# Nanobody design review: bacterial phosphatase NudJ

Target, the bacterial phosphatase NudJ: MTGWRPTVAAIIERNGRFLVVEETDGVHPERVFNQPAGHVDPGETMLEAVVRETMEETGLPFTPRAFLGVYHLKAKNGRDYLRSAFIGTVPEGREPAPRDPVILACHWLTREEINARPRSSVVVACIDDYLAGTRYPLSVVEHVFSDR

Starting nanobody, numbered sequentially along the chain: QVQLQESGGGLVQAGGSLRLSCAASGGTVRFRVMGWFRQAPGKEREFVAASSASGRRIYYADSVRGRFTISRDNAKNTVYLEMNSLKPEDTAVYYCAATGYHAYGLGDEDEYDFWGQGTQVTVSS

Predicted complex (target, then binder):
Amino acid sequence: MTGWRPTVAAIIERNGRFLVVEETDGVHPERVFNQPAGHVDPGETMLEAVVRETMEETGLPFTPRAFLGVYHLKAKNGRDYLRSAFIGTVPEGREPAPRDPVILACHWLTREEINARPRSSVVVACIDDYLAGTRYPLSVVEHVFSDR
Amino acid sequence: QVQLQESGGGLVQAGGSLRLSCAASGGTVRFRVMGWFRQAPGKEREFVAASSASGRRIYYADSVRGRFTISRDNAKNTVYLEMNSLKPEDTAVYYCAATGYHAYGLGDEDEYDFWGQGTQVTVSS
Repeated sequence: MTGWRPTVAAIIERNGRFLVVEETDGVHPERVFNQPAGHVDPGETMLEAVVRETMEETGLPFTPRAFLGVYHLKAKNGRDYLRSAFIGTVPEGREPAPRDPVILACHWLTREEINARPRSSVVVACIDDYLAGTRYPLSVVEHVFSDR
Repeated sequence: QVQLQESGGGLVQAGGSLRLSCAASGGTVRFRVMGWFRQAPGKEREFVAASSASGRRIYYADSVRGRFTISRDNAKNTVYLEMNSLKPEDTAVYYCAATGYHAYGLGDEDEYDFWGQGTQVTVSS
């Protein structure tokens, strides 16, 4: 099957640093940086997915505050990912710790540090759009279950 | 280049058990999903079982649910398939599969980027 794969990502900024995860994959033998991110599970809204993925990957509860945008990523594996990026916060005073064993570490890094080893250009594109002031109300993302 | 290698196949009588293993080599990639497919002679390859690294997403084909158990050792980059109560219809070449990307349908072979060479399992009546 070919088709678009809906994913979500969390943009979390604190004092000029962003919460990111360190991971590997089959096309990046070295360790790379990404936002906390993942797919939307069956029966899950995008807001539920971004909270769940952030908890799984960082061990922190994420509170979505705004919508950043939608990004089409043609990944190196040839698949098309539709990344919906959300801006939000995590509680202060708690150290991130990954709960998903594919995540090697969590970091609070500057844009420059992230740009040294991003998983893909979309990682830095999301940060640059955030730094440029792009924000939309969460209400622009609607979940409609029309088969009723 | 990452390669997957299956082991543990063989001949077993109906009602018996086998444990398959699949280890990854050629890198330090941590796979988001690993799983098993099988192909009987003259049939299309079919899904058997898959597991995410955390074990939060585990999925079995209906034909093996309750008899087969998938597990992972992430430190060894290895996936296992414990096969119990084997039947002659379980006879097939069993293939290990993996991806470093998020997978939507764990039973969809198009979601997997890496494949092993296969190991033969034969269940005699």

All structures and outcomes described here were computed, not measured.

## 1. Tyr112Ala

Tyr112Ala, in CDR3, ranked far worse than the starting design. The tyrosine had only grazed target Arg79, yet the variant could not be placed reliably. So slight a contact did not explain the loss; the ring may have supported the loop's shape.

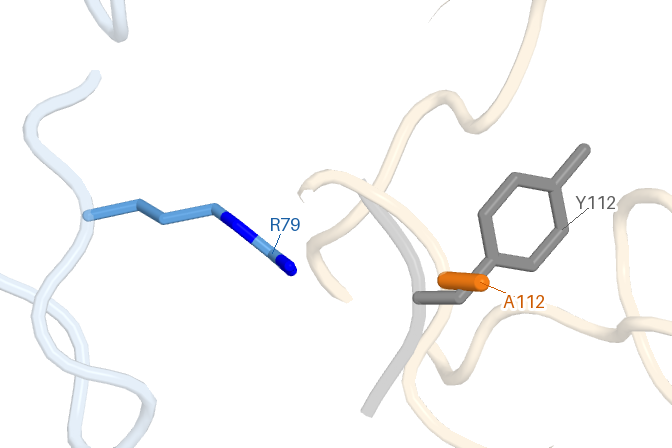
Tyr112Ala beside target Arg79, with the old side chain gray, the new one orange and target residues blue. Only one of the repeated predictions is pictured each time, with dashes for its possible hydrogen bonds; only those that persist from model to model count as bonds in the text.

## 2. Arg32Asn

The CDR1 substitution Arg32Asn made the modelled interaction much weaker. Arginine had formed salt bridges with target Glu23 and Glu57 and rested against Val102. No dependable binding mode emerged with asparagine, probably because a short, neutral side chain could not replace those bridges.

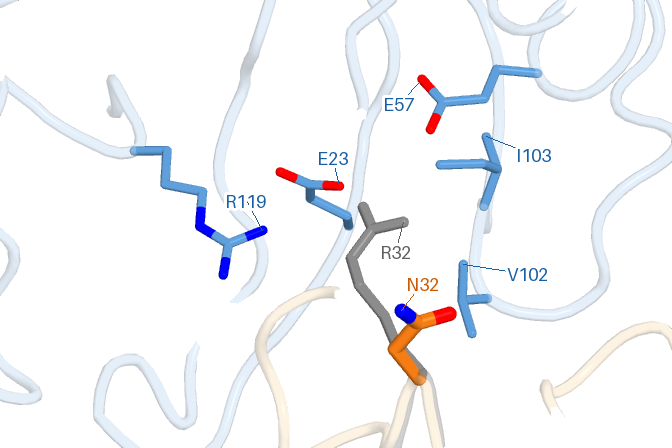
Arg32Asn overlaid on the earlier pose, near target Glu23, Glu57 and Val102.

## 3. Arg32Lys, Arg56Tyr, Tyr104Gln, Phe114Thr

Together, Arg32Lys, Arg56Tyr, Tyr104Gln and Phe114Thr were predicted to destabilize the complex severely. The binder's placement became uncertain. Lysine preserved the charge at position 32, but tyrosine at 56 could not reproduce the salt bridges to target Asp41 and Glu56. No substitution could be blamed individually.

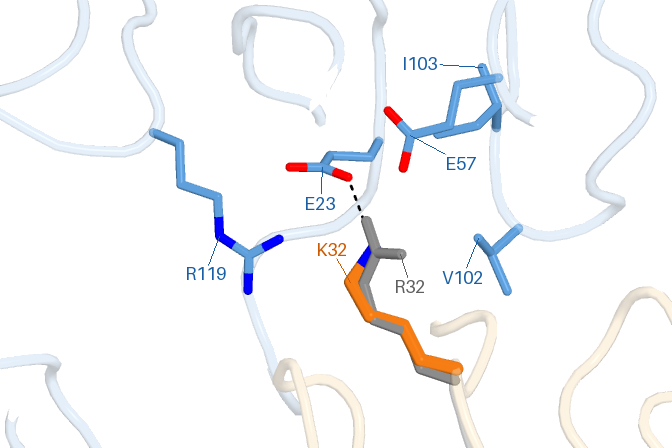
Arg32Lys with target Glu23, Glu57, Val102 and Arg119.

## 4. Phe114Ile

Phe114Ile, in CDR3, ranked better, and the variant became the parent sequence. Phenylalanine had merely brushed target Gly26, whereas isoleucine packed against target Val27, as binder Val29 and Phe31 now did too. The smaller, branched side chain apparently let a hydrophobic cluster close around that valine.

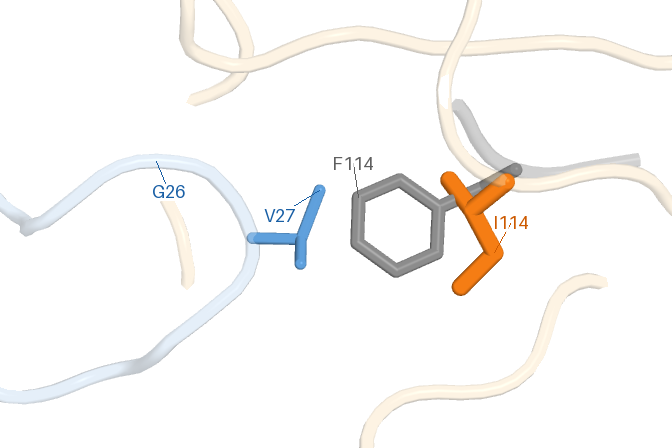
Phe114Ile beside target Gly26 and Val27.

## 5. Asp110Gln

Asp110Gln left the ranking essentially unchanged and was not kept. Both residues hydrogen-bonded to target Arg79 through the CDR3 backbone, which may explain why the side-chain charge mattered little.

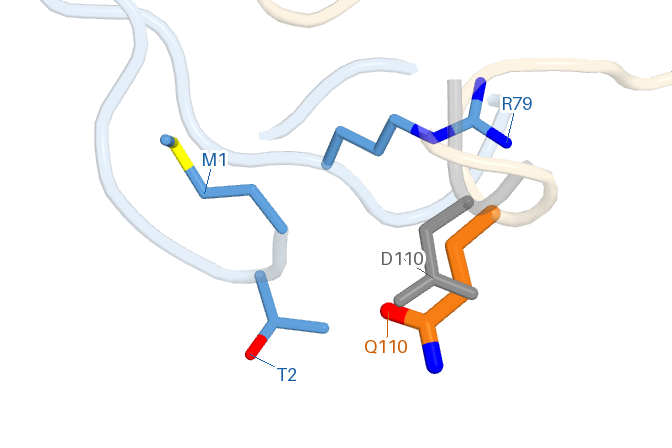
Asp110Gln with target Met1, Thr2 and Arg79.

## 6. Ser52Thr, Ser54Thr, His102Gly, Tyr104Gly

With Ser52Thr, Ser54Thr, His102Gly and Tyr104Gly, the modelled interaction grew stronger, and all four entered the parent sequence. In CDR2, Thr54 settled against target Asp100, while position 52 still made no lasting contact. In CDR3, the glycines gave up contacts with target Gly38, Tyr81 and Pro6 and only skimmed His39.

Elsewhere, binder Arg57 gained a salt bridge to target Asp41, binder Tyr101 a backbone hydrogen bond to target His39, and binder Asp113 packing against target Val27. Removing two rings may have let CDR3 reseat itself, but no substitution was tested alone.

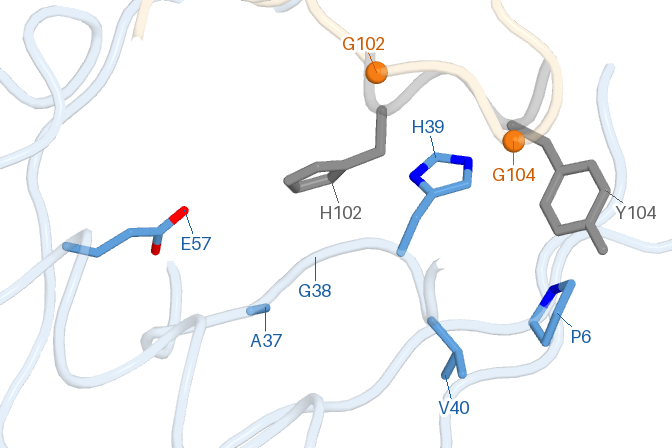
Tyr104Gly and His102Gly near target Pro6, Gly38 and His39.

## 7. Arg32Phe

By the model, Arg32Phe made the nanobody far less likely to bind. No convincing pose remained. The ring offered bulk but no charge for target Glu23 and Glu57, suggesting, as asparagine had, that this acidic site needed a cation.

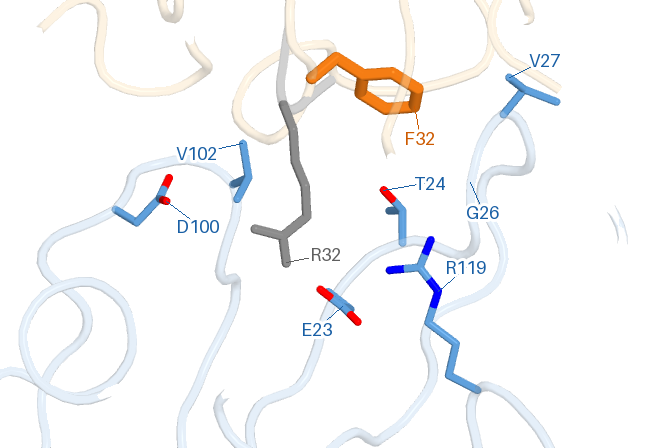
Arg32Phe overlaid on the earlier pose, near target Glu23, Val102 and Arg119.

## 8. Asp113Ser

Asp113Ser, in CDR3, ranked far below the parent sequence. Aspartate had formed a salt bridge with target Arg79 and leaned on Val27; serine kept only a faint touch on the valine. The backbone hydrogen bonds from binder Gly100 to target Arg119 and from binder Tyr101 to target His39 also disappeared, so the bridge probably helped position the loop.

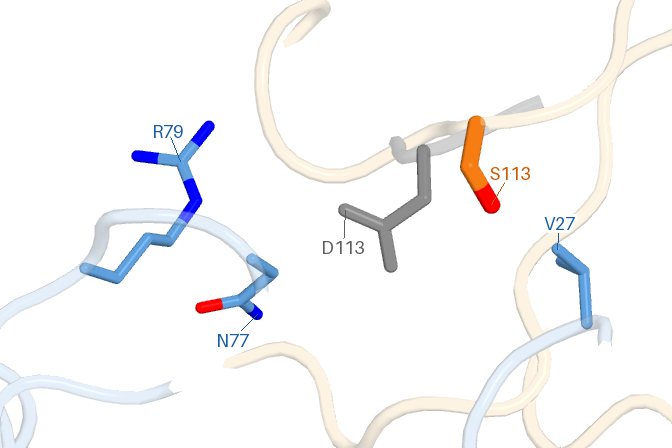
Asp113Ser with target Val27, Asn77 and Arg79.

## 9. Asp113His

Asp113His greatly weakened the modelled interaction. Histidine lightly touched target Val27 and Asn77, but the Arg79 salt bridge and the same backbone bonds were lost. Since small and large replacements both fared badly, the missing negative charge was the likelier cause.

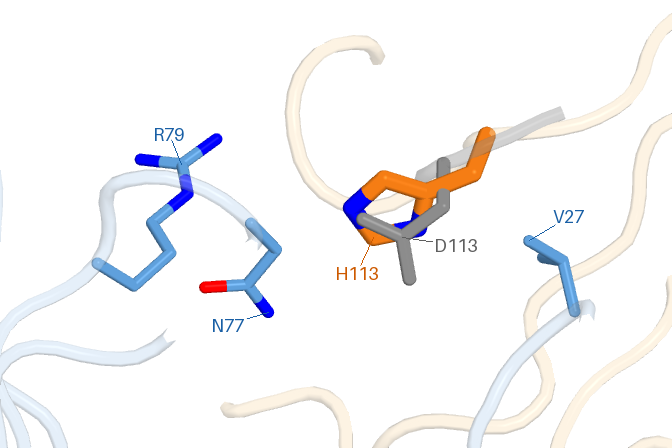
Asp113His with target Val27, Asn77 and Arg79.

## 10. Arg30Leu, Ala103Ser, Glu111Trp, Asp113Glu

The combination of Arg30Leu, Ala103Ser, Glu111Trp and Asp113Glu ranked far worse. Binder Leu30 lacked arginine's hydrogen bonds to target Thr24 and Pro101. Binder Trp111 added packing but lost the salt bridge to target Arg5, and binder Glu113, despite its charge, made none with target Arg79. New hydrogen bonds from binder Ser103 and a bridge from binder Asp108 to target Arg5 evidently did not compensate, though individual effects could not be separated.

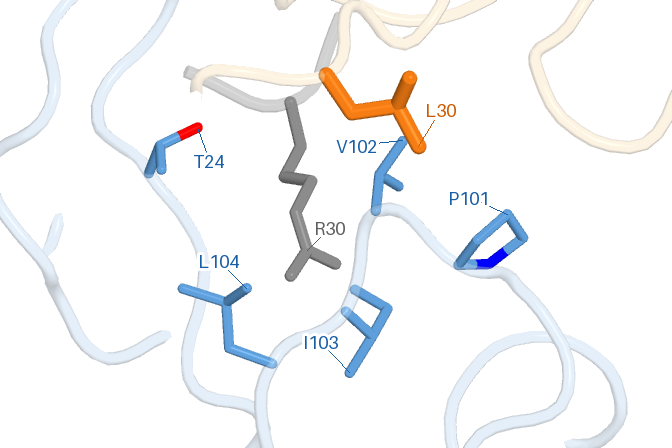
Arg30Leu among target Thr24, Pro101, Val102 and Leu104.

## 11. Gly102Lys

Gly102Lys was predicted to destabilize the complex. Where glycine had hardly touched the target, lysine lay against target Ala37 and Gly38 and made a backbone bond to Tyr81, but brought positive charge near Arg119. Binder Tyr101 lost its hold on target His39 and Tyr81. Repulsion, crowding or both may have outweighed the new contacts.

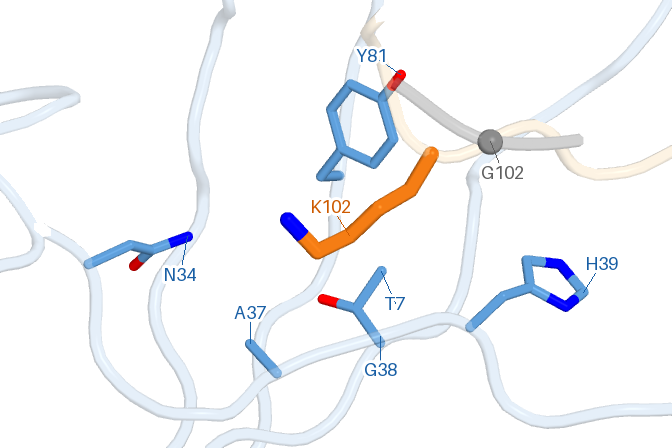
Gly102Lys near target Ala37, Gly38, His39 and Tyr81.

## 12. Tyr101Arg

The Tyr101Arg variant was less likely to bind, by the model. Tyrosine had nestled against target Gly26, Asn77 and Tyr81. Arginine kept only Tyr81 of these and pressed against target Arg119, which lost its bond to binder Gly100. The adjacent positive charges probably contributed.

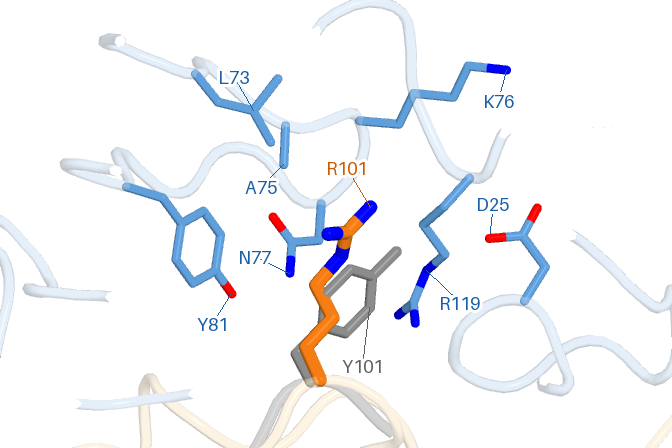
Tyr101Arg with target Asn77, Tyr81 and Arg119.

## 13. Phe31Ala

Phe31Ala, in CDR1, ranked far worse than the parent sequence. The ring had lain against target Val27, and without it no reliable arrangement was found. Alanine was probably too small to complete the hydrophobic cluster or support the loop.

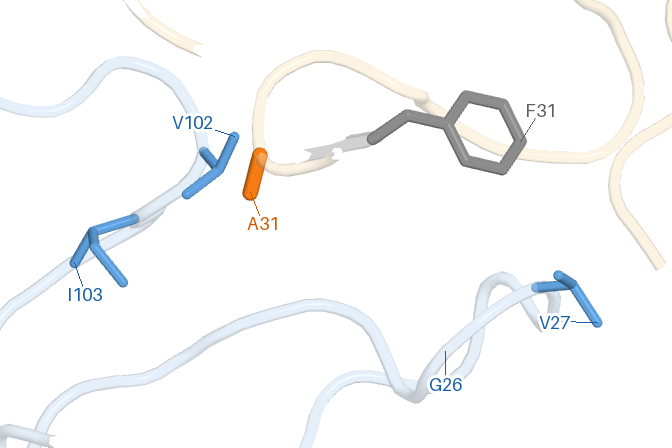
Phe31Ala overlaid on the earlier pose, near target Gly26, Val27 and Val102.

## 14. Gly105Asp

Gly105Asp, in CDR3, was predicted to stabilize the complex and joined the parent sequence. Neither residue made a persistent target contact, although binder Arg57 gained packing against target Asp41. Direct contacts did not explain the gain; replacing a flexible glycine may have steadied the loop.

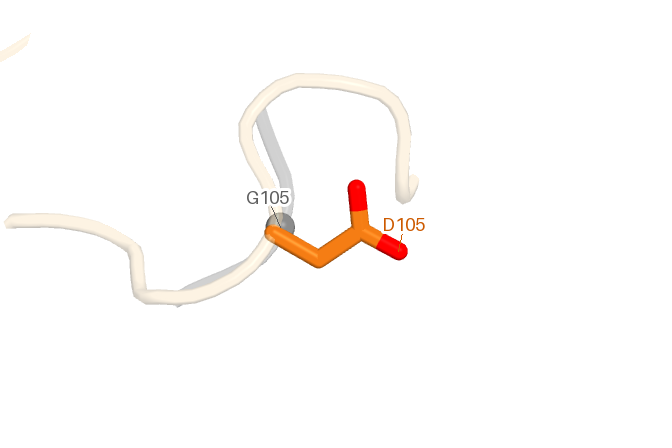
Gly105Asp, with no target residue close enough to be drawn.

## 15. Tyr101Asn

With Tyr101Asn, the modelled interaction became much weaker. Asparagine touched and hydrogen-bonded to target Tyr81, but the contacts with target Gly26, Asn77 and His39 were gone, as was the backbone bond from binder Tyr112 to target Arg79. A small amide apparently could not fill the ring's space, even with new packing from binder Ala103.

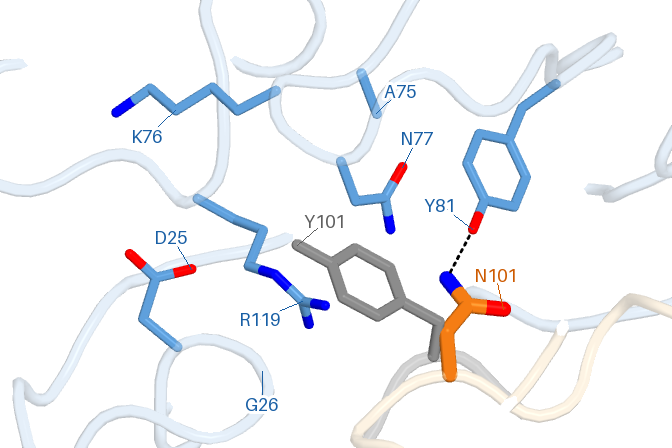
Tyr101Asn with target Gly26, Asn77 and Tyr81.

## 16. Val29Leu, Gly100Ala, Tyr101Gly, Tyr112His

This step combined Val29Leu, Gly100Ala, Tyr101Gly and Tyr112His, and ranked far worse. All four original residues had contacted the target, and the variant had no trustworthy pose. Losing the ring at position 101 was a plausible cause, given steps 12 and 15, but was not isolated here.

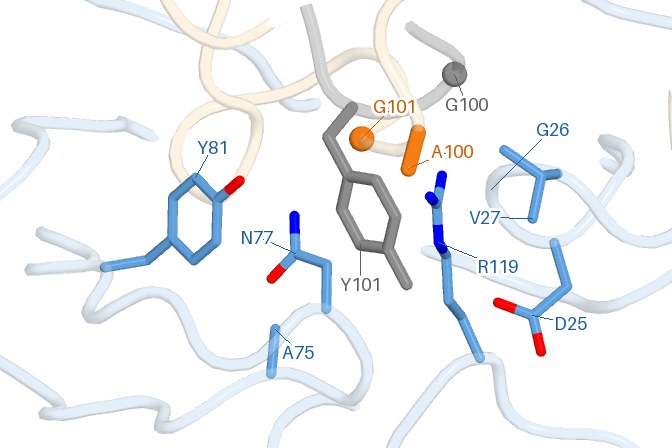
Tyr101Gly and Gly100Ala overlaid on the earlier pose, near target Asn77, Tyr81 and Arg119.

## 17. Val29Phe

Val29Phe, in CDR1, weakened the modelled interaction. Phenylalanine retained valine's packing against target Val27, His28 and Pro29 and also reached Thr24. However, binder Arg30 lost its backbone bond to target Thr24, and binder Phe31 left target Val27, suggesting that the larger ring displaced its neighbours.

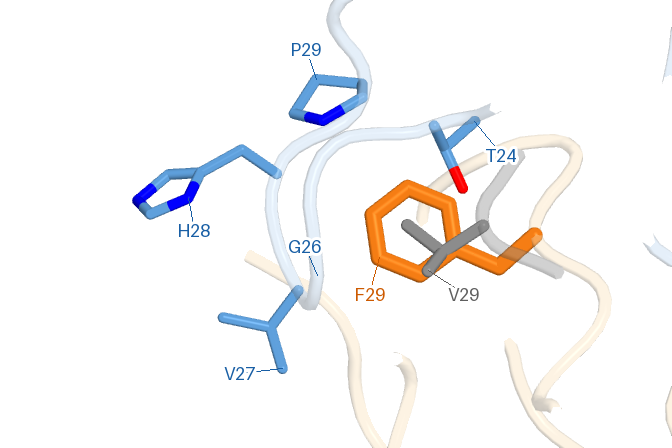
Val29Phe beside target Thr24, Val27, His28 and Pro29.

## 18. Arg30His, Arg32Phe, Arg56Thr, Asp110Glu

Arg30His, Arg32Phe, Arg56Thr and Asp110Glu together made binding far less likely, by the model. The nanobody could not be positioned with confidence. The set removed arginines that had bridged to target Glu23, Glu57, Asp41 and Glu56. Arg32Phe alone had been very costly in step 7, but the others' share was unknown.

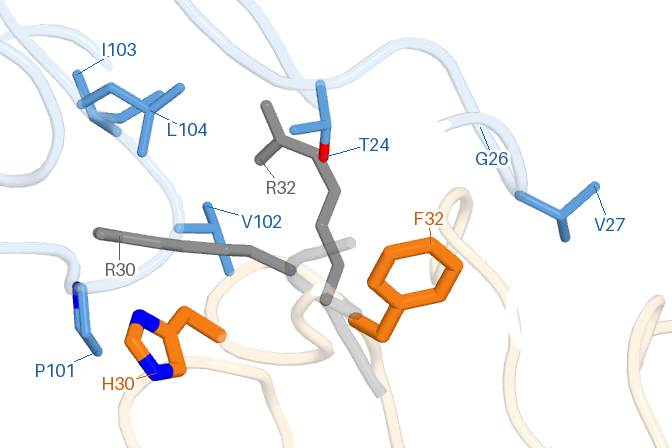
Arg32Phe and Arg30His overlaid on the earlier pose, near target Thr24, Pro101 and Val102.

## Final design and what the predictions favored

The best design carried Ser52Thr, Ser54Thr, His102Gly, Tyr104Gly, Gly105Asp and Phe114Ile, from steps 4, 6 and 14. It ranked far better than the start, and its interface was predicted with moderate confidence.

Final sequence: QVQLQESGGGLVQAGGSLRLSCAASGGTVRFRVMGWFRQAPGKEREFVAASTATGRRIYYADSVRGRFTISRDNAKNTVYLEMNSLKPEDTAVYYCAATGYGAGDLGDEDEYDIWGQGTQVTVSS

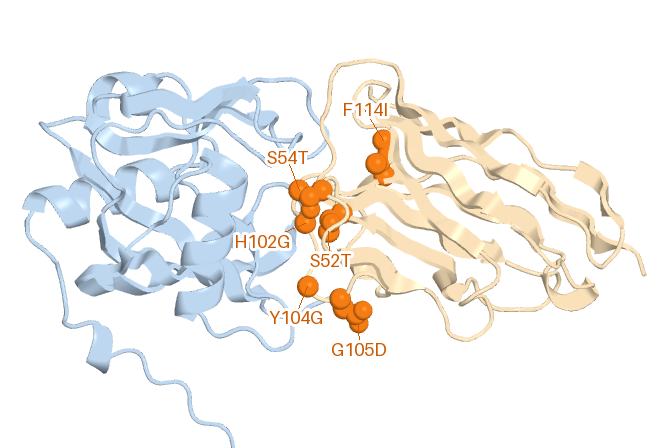
The whole final complex, with the target pale blue, the binder pale orange and side chains that differ from the start as orange spheres.

The predictions favored a binder with charges matched to each patch of NudJ. On the acidic side, that meant arginine at 32 for target Glu23 and Glu57. Arginines at 56 and 57 also paired with target Asp41, and another at 30 hydrogen-bonded to target Thr24 and Pro101, though none of these was changed alone. On the basic side, it meant aspartate at 113 for target Arg79 and, less certainly, glutamate at 111 for target Arg5.

For packing, the model preferred compact binder Val29 and Ile114 with aromatic Phe31 around target Val27, and tyrosine at 101 against target Gly26, Asn77 and Tyr81. Tyrosine at 112 and aspartate at 105 were also favored, possibly for loop shape, while the glycines at 102 and 104 improved the design as part of a group.

The predictions argued against neutralizing binder positions 32 or 113, removing the rings at 31, 101 or 112, putting a bulky ring at 29, and placing positive charge at 101 or 102, next to target Arg119.